# Mutating a minibinder against a response regulatory domain-containing protein

The target is a response regulatory domain-containing protein from Pseudomonadota.

Target sequence: MPLSTILVEDSKTIRENLIPALAELADAEVVATAETAGEAAVVLESLQDRWQLVVVDLFLREGSGLTVLRSCQRRLAHQRVVVLTNYPTEEMRRRSLELGADAIFDKSRELDQFFEWCNLS

Starting binder sequence: MKEELIKIIEEAIDLMENDPIGKKYAKGLGKYLKKVLKKVKKTGKLSKNDRDKIAQKLMFFLVDNPEAEKKHGKKIGKWIKKLMKLAQ

Structure prediction before any mutation:
């Protein structure tokens, strides 16, 4: 079954490219999107344990993707949370892991590694 | 533009110095932002390293202070997105 995926990303262009790529390259079906940390919190509350993957951009037009990670800390063992963002500093990587992200990838340089990671079980 | 960069950095400094949560949490951030402001006033540019550090520090401020995120998350998010576009 496809990975039921929440995509937290505020760029329409990036969403339009990434949604089909997730389906094609990771067997991940985006069932919800959010463009702000607040919208992400609402989606997470609505779906509860019915998602398998959350893909988070740290740079959102309102709030922070780091706050989204905090909202995902209490989750089931099968639920995975991954950061996909531009220009992560080493401190952003460290803090993302501290907040419970399972992995972090640079959108501009590590996209292949991101899709490979999504396919791991 | 130099003027838009200066405005954003000045507004961020004001937030850190005058908002009760900013004052409590972020004395070092205000000091760092003042250093960056001097560089931008002198050079007209925001380096990618300073851009990334400002964005990082603002994101940490929000995630560590939920009440500040509720009050200022939209404004700070817009600052970060604008800085990402303006830094060269």
């Amino acid at each position: 079954m496809p990975l039921s995926t929440i995509l937290v990303e505020d760029s329409k262009t990036i969403r339009e490219n990434l949604i089909p790529a997730l389906a094609e390259l990771a067997d991940a079906e985006v069932v919800a999107t959010a463009e702000t940390a607040g919208e992400a919190a609402v989606v997470l509350e609505s779906l509860q344990d019915r998602w398998q993957l959350v893909v988070v951009d740290l740079f959102l037009r309102e709030g922070s993707g780091l706050t989204v990670l905090r909202s995902c800390q209490r989750r089931l063992a099968h639920q995975r949370v991954v950061v996909l963002t531009n220009y992560p500093t080493e401190e952003m990587r460290r803090r993302s892991l501290e907040l419970g992200a399972d992995a972090i990838f640079d959108k501009s340089r590590e996209l292949d590694q991101f899709f490979e990671w999504c396919n791991l079980s | 533009m130099k003027e838009e960069l200066i405005k954003i950095i000045e507004e961020a400094i004001d937030l850190m110095e005058n908002d009760p949560i900013g004052k409590k949490y972020a004395k070092g951030l205000g000091k760092y932002l003042k250093k960056v402001l001097k560089k931008v006033k002198k050079t007209g540019k925001l380096s990618k390293n300073d851009r990334d550090k400002i964005a990082q520090k603002l994101m940490f401020f929000l995630v560590d202070n939920p009440e500040a995120e509720k009050k200022h998350g939209k404004k700070i998010g817009k600052w970060i997105k604008k800085l990402m576009k303006l830094a060269q």

Every structure here is a computed model, and every effect on binding comes from calculation rather than experiment.

## Step 1: Gly77Leu

Gly77Leu, in the binder's fourth helix, scores far below the starting design. The glycine lies against the target loop at Leu60, Arg61 and Glu62, making only glancing contact. With leucine there, the binder has no convincing placement on the target. The likely reason is space: having no side chain lets the helix approach the loop closely, and a leucine would wedge the two apart. The starting design remains the current lead.

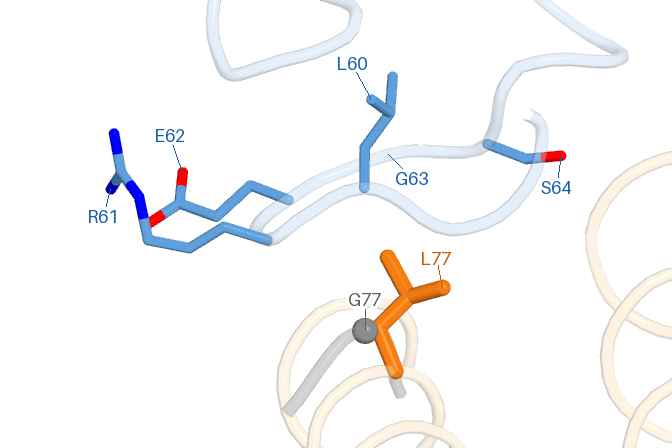
Gly77Leu, with the old residue in gray, the new side chain in orange and target residues Leu60 through Ser64 in blue. Only one of the repeated predictions is pictured each time, with dashes for its possible hydrogen bonds; the text follows the consensus of the predictions, so the two can differ.

## Step 2: Phe60Ser

In the binder's third helix, Phe60Ser is predicted to be harmful. The phenylalanine ring rests against target Leu66, Glu91 and Arg95, all in helices. Glutamate and arginine have nonpolar stems beneath their charged tips, so together with a leucine they can make a good seat for a ring. Serine is probably too small and polar to cover this surface, and the variant yields no reliable model of the complex. The binder keeps Phe60.

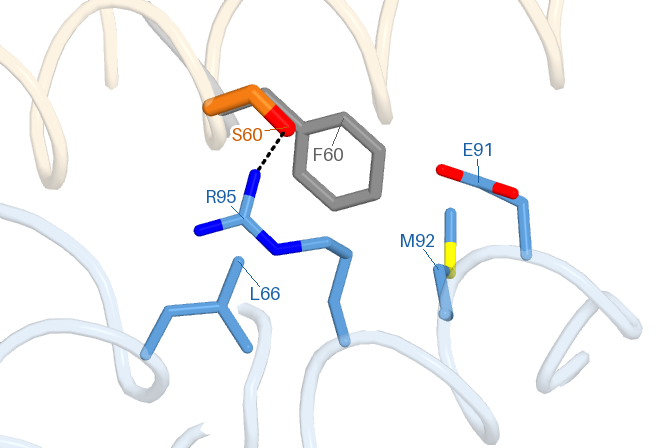
Phe60Ser beside target Leu66, Glu91, Met92 and Arg95.

## Step 3: Gln56Lys

With Gln56Lys, one turn earlier on the same helix, predicted affinity falls sharply. The glutamine hydrogen-bonds to target Thr89 and lies against Glu91 and Met92, whereas the lysine variant cannot be placed with confidence. One might expect lysine to pair with target Glu91, but a nearby opposite charge is evidently not enough. Lysine is longer and cannot accept a hydrogen bond with its side chain, and either difference could spoil the fit at the threonine. The mutation is dropped.

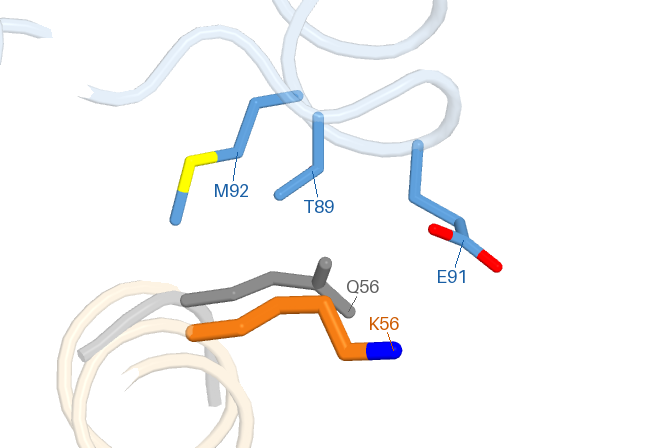
Gln56Lys with target Thr89, Glu91 and Met92.

## Step 4: Val63Ala

Val63Ala, further along the third helix, is predicted to bind much more tightly than the starting design. Alanine does what valine did, touching target Leu66 while its backbone hydrogen-bonds to target Arg70. The differences lie elsewhere. Binder Met59 gains a backbone hydrogen bond to target Ser64 and contact with Leu66, while binder Lys81 loses touch with target Leu60.

Removing valine's branches plausibly lets the helix settle closer, and alanine's stronger preference for helices may also help. The Val63Ala variant becomes the current lead.

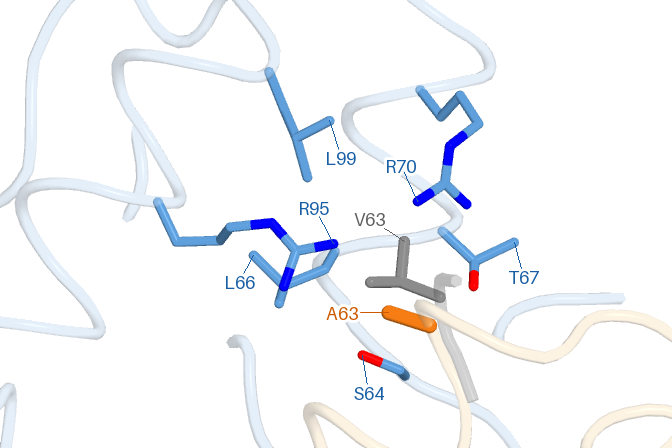
Val63Ala among target Ser64, Leu66, Thr67, Arg70, Arg95 and Leu99.

## Step 5: Lys78Pro

Lys78Pro, in the fourth helix, scores far below the current lead. The lysine only brushes target Arg61, and proline actually sits more snugly against it. The losses appear on the binder's third helix: Ala55 comes away from target Phe59, and Met59 gives up both its packing and its backbone hydrogen bond with target Ser64. Proline lacks the amide hydrogen that a helix needs, so it probably distorts the fourth helix and shifts its neighbor too. Lysine is retained.

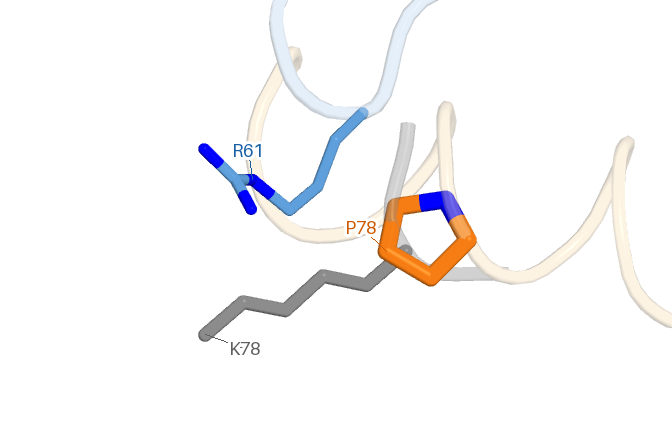
Lys78Pro next to target Arg61.

## Step 6: Arg51Trp

The third-helix mutation Arg51Trp gives a design predicted to bind more weakly. Arginine leans on Tyr87 in a target loop, but tryptophan finds no lasting partner. Binder Met59 also loses its backbone hydrogen bond to target Ser64, although binder Lys81 regains target Leu60. The flexible arginine may simply reach the tyrosine where a rigid indole cannot. The current lead is unchanged.

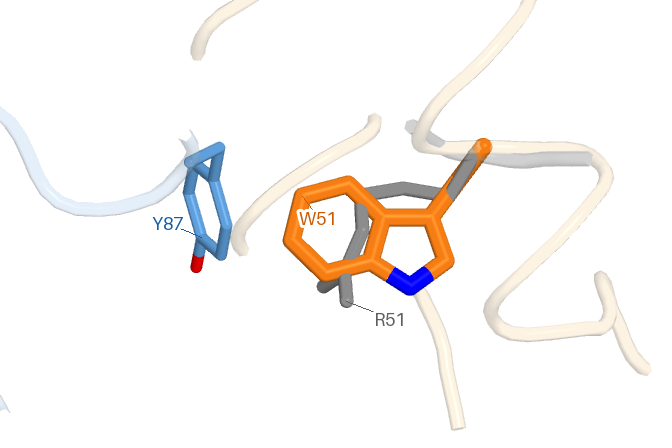
Arg51Trp and target Tyr87.

## Step 7: Ala63Ile

Ala63Ile is predicted to be very harmful. Isoleucine preserves the contact with target Leu66 and the backbone hydrogen bond to Arg70, and it adds packing against target Arg70 and Leu99. Binder Lys81 also picks up target Phe59. However, binder Met59 loses its hydrogen bond and packing with target Ser64, and binder Leu62 leaves target Gly63.

Both branched residues, valine and isoleucine, thus score far below alanine. Bulk here seems to prop the third helix away from the target loop, at a cost that the added local packing does not repay. Alanine stays.

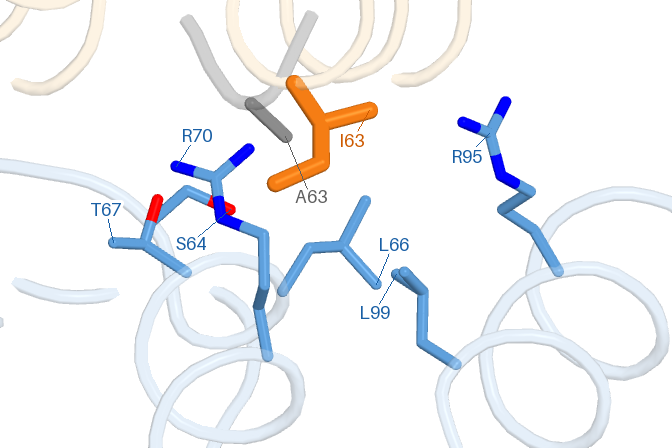
Ala63Ile with target Ser64, Leu66, Thr67, Arg70, Arg95 and Leu99.

## Step 8: Met59Asn

With Met59Asn, in the third helix, predicted affinity rises greatly. Methionine spreads across target Leu58, Phe59, Ser64, Leu66 and Met92, and has a backbone hydrogen bond to Ser64. Asparagine gives up most of that packing but stays against target Phe59, and it hydrogen-bonds to both Ser64 and the backbone of Leu58. Binder Lys81 also recovers its contact with target Leu60.

The site looks hydrophobic if one considers only side chains, but a loop also presents backbone groups that need partners. A short amide probably satisfies these better than methionine can. The current lead now carries Met59Asn + Val63Ala.

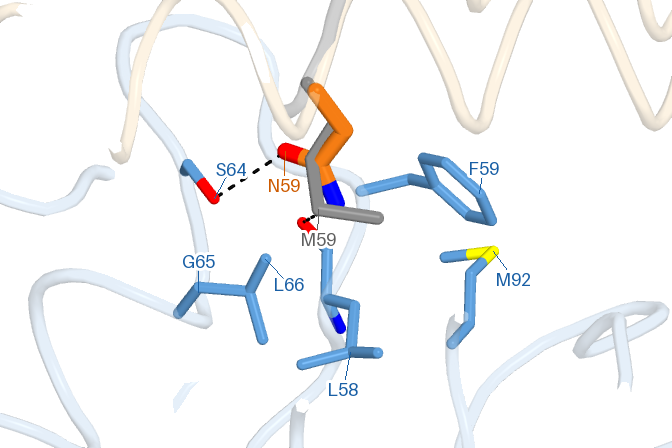
Met59Asn among target Leu58, Phe59, Ser64, Gly65, Leu66 and Met92.

## Step 9: Leu62Ala

Leu62Ala, also in the third helix, is predicted to be harmless, with no real gain. Leucine covers target Gly63, while alanine makes no consistent contact. Elsewhere, binder Met84 gains a contact with target Tyr87. Either the leucine contributes little or the new contact offsets its loss, and this comparison cannot tell which. The current lead keeps leucine.

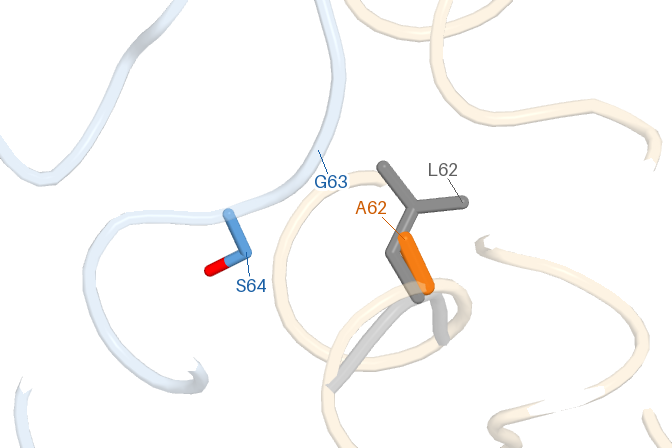
Leu62Ala near target Gly63 and Ser64.

## Step 10: Lys78Trp

Lys78Trp scores about level with the current lead. Tryptophan, like lysine, only grazes target Arg61, and no other contacts change. Since this fourth-helix position accepts both a large ring and the loss of its charge, the earlier proline result looks more like a backbone problem than a need for lysine. The mutation is not carried forward.

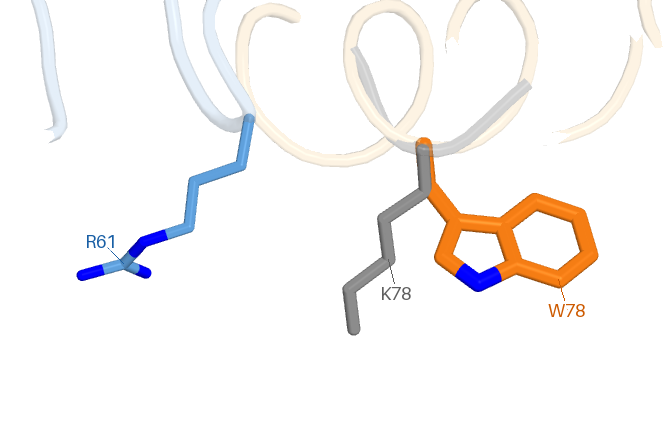
Lys78Trp beside target Arg61.

## Step 11: Gln56Glu

Gln56Glu leaves predicted affinity essentially unchanged. Glutamate reproduces the glutamine's hydrogen bond to target Thr89 and its packing against Thr89, Glu91 and Met92, despite bringing a negative charge close to the target's glutamate. Taken with the lysine result on the starting design, this suggests that shape and the ability to accept a hydrogen bond matter more here than charge pairing. Glutamine remains in place.

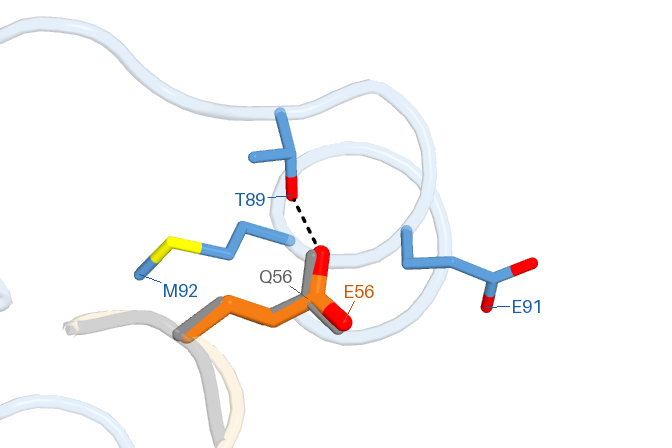
Gln56Glu with target Thr89, Glu91 and Met92.

## Step 12: Glu69Lys

Glu69Lys reverses a charge in the fourth helix and is predicted to bind far more weakly. The glutamate nestles against target Gly63 and Thr67, hydrogen-bonding to Thr67 and to the backbone of Ser64. With lysine, no dependable bound arrangement emerges. A carboxylate is well suited to accepting hydrogen bonds from a hydroxyl and a backbone amide, and lysine presumably cannot stand in because its side chain only donates. The glutamate is kept.

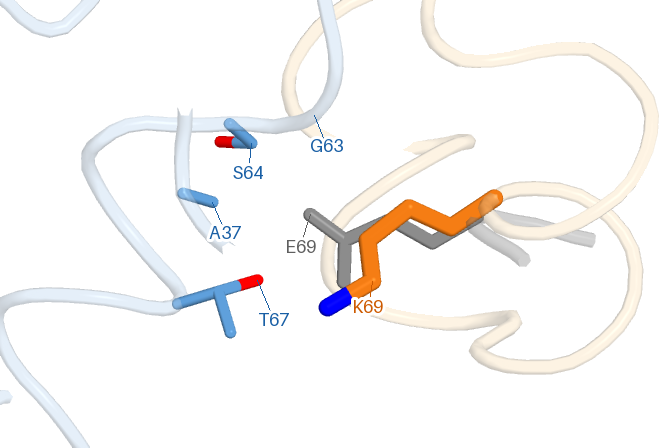
Glu69Lys with target Ala37, Gly63, Ser64 and Thr67.

## Step 13: Lys74Glu

Lys74Glu reverses another charge in the same helix and is predicted to be neutral. Both side chains lie against target Glu62. The lysine forms no salt bridge with it in the model, so there is none to lose, and the charged tips may be free to turn toward solvent. The current lead stays as it is.

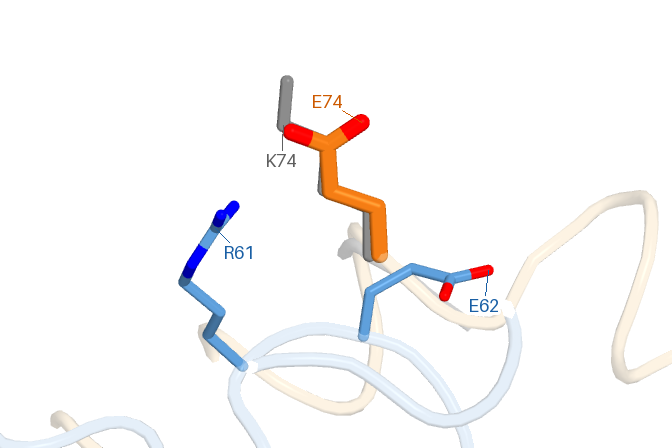
Lys74Glu alongside target Arg61 and Glu62.

## Step 14: Glu69Tyr

Glu69Tyr scores below the current lead. Tyrosine finds a hydrogen bond to the backbone of target Gly38 and rests on Glu62 and Gly63, but the bonds to target Ser64 and Thr67 are gone. So is the main-chain hydrogen bond between binder Gly73 and target Gly63. A new salt bridge from binder Asp64 to target Arg70 apparently does not make up for the disturbed hold on the loop, and the mutation is set aside.

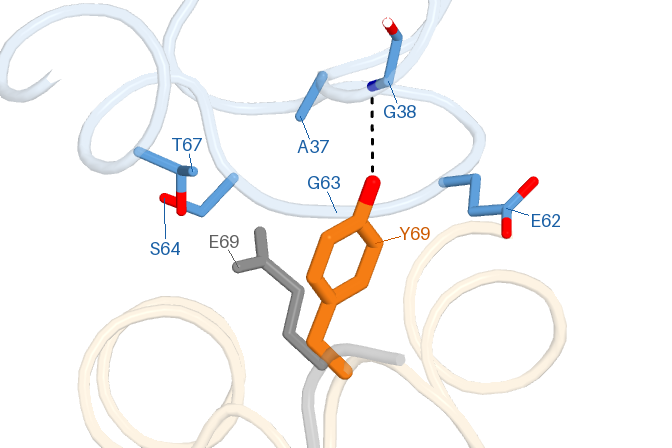
Glu69Tyr among target Ala37, Gly38, Glu62, Gly63, Ser64 and Thr67.

## Step 15: Glu69Leu

With Glu69Leu, predicted affinity falls. Leucine's side chain cannot hydrogen-bond, and it only skims target Glu62 and Gly63. As with tyrosine, binder Gly73 loses its backbone bond to target Gly63, and binder Asp64 pairs with target Arg70. In addition, binder Met84 reaches target Tyr87 and binder Lys81 leaves target Leu60.

Basic, aromatic and aliphatic replacements all score below glutamate, which points to its hydrogen bonds with target Ser64 and Thr67 as the useful feature. The binder retains Glu69.

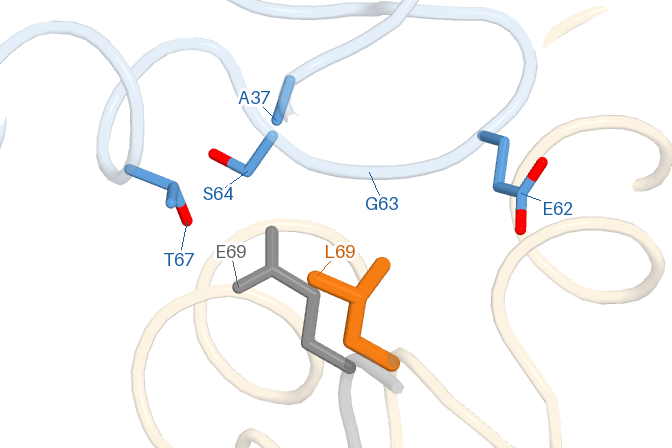
Glu69Leu with target Ala37, Glu62, Gly63, Ser64 and Thr67.

## Step 16: Ala63Arg

Ala63Arg, in the third helix, is predicted to be severely harmful. Alanine fits against target Leu66 with its backbone bonded to Arg70, while the arginine variant has no trustworthy bound model. Crowding is the simplest inference, consistent with valine and isoleucine, and repulsion from target Arg70 and Arg95 could add to it. The mutation is discarded.

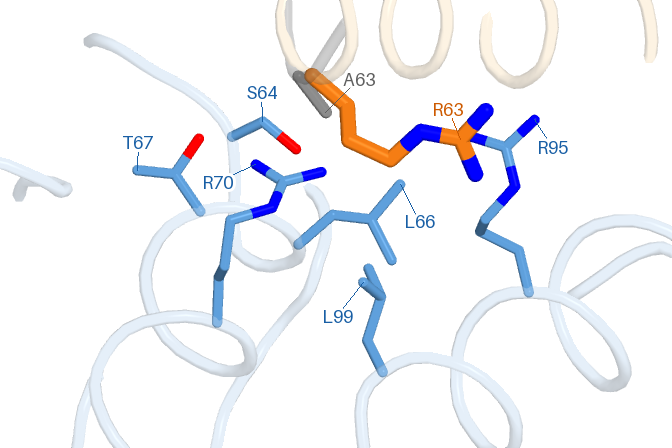
Ala63Arg, superimposed on the current lead's pose, with target Ser64, Leu66, Thr67, Arg70, Arg95 and Leu99.

## The final design: Met59Asn + Val63Ala

The best design overall carries Met59Asn + Val63Ala. It scores far above the starting design, and its interface is modelled with confidence.

Final binder sequence: MKEELIKIIEEAIDLMENDPIGKKYAKGLGKYLKKVLKKVKKTGKLSKNDRDKIAQKLNFFLADNPEAEKKHGKKIGKWIKKLMKLAQ

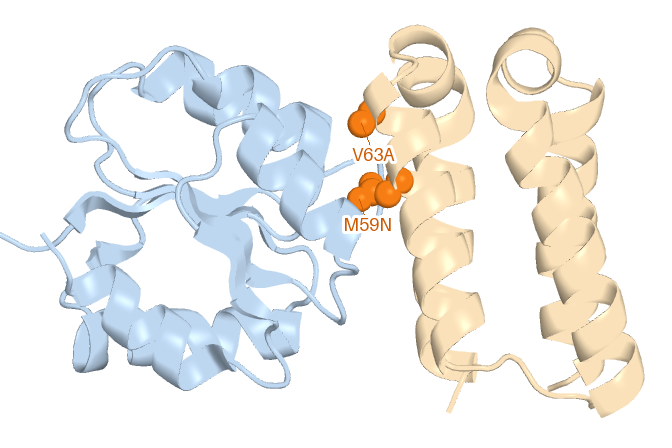
The whole final complex, with the target in pale blue, the binder in pale orange and the side chains of Met59Asn + Val63Ala as orange spheres.

## What this target wants from a binder

The predictions favor a binder whose third and fourth helices lie close against the target loop from Leu58 to Ser64 and satisfy its polar groups. That means a short amide at binder position 59, bonded to target Leu58 and Ser64, and a glutamate at 69, bonded to target Ser64 and Thr67. Close approach appears to need small residues, namely the binder's Ala63 and Gly77. Over the neighboring target helices, binder position 60 favors phenylalanine over serine, and position 56 takes either glutamine or glutamate to engage target Thr89.

Other modelled contacts go untested by mutation. Binder Asp64 and Lys81 form salt bridges with target Arg95 and Asp10, respectively, binder Gly73 bonds to the backbone of target Gly63, and binder Ala55, Ile80 and Met84 gather around target Phe59.

On the binder, Leu62Ala, Lys74Glu and Lys78Trp are each tolerated without predicted benefit. The predictions argue against bulk at 63 or 77, lysine at 56, tryptophan at 51, proline at 78 and loss of the carboxylate at 69. They also disfavor extra packing when it comes at the expense of hydrogen bonds to the target loop.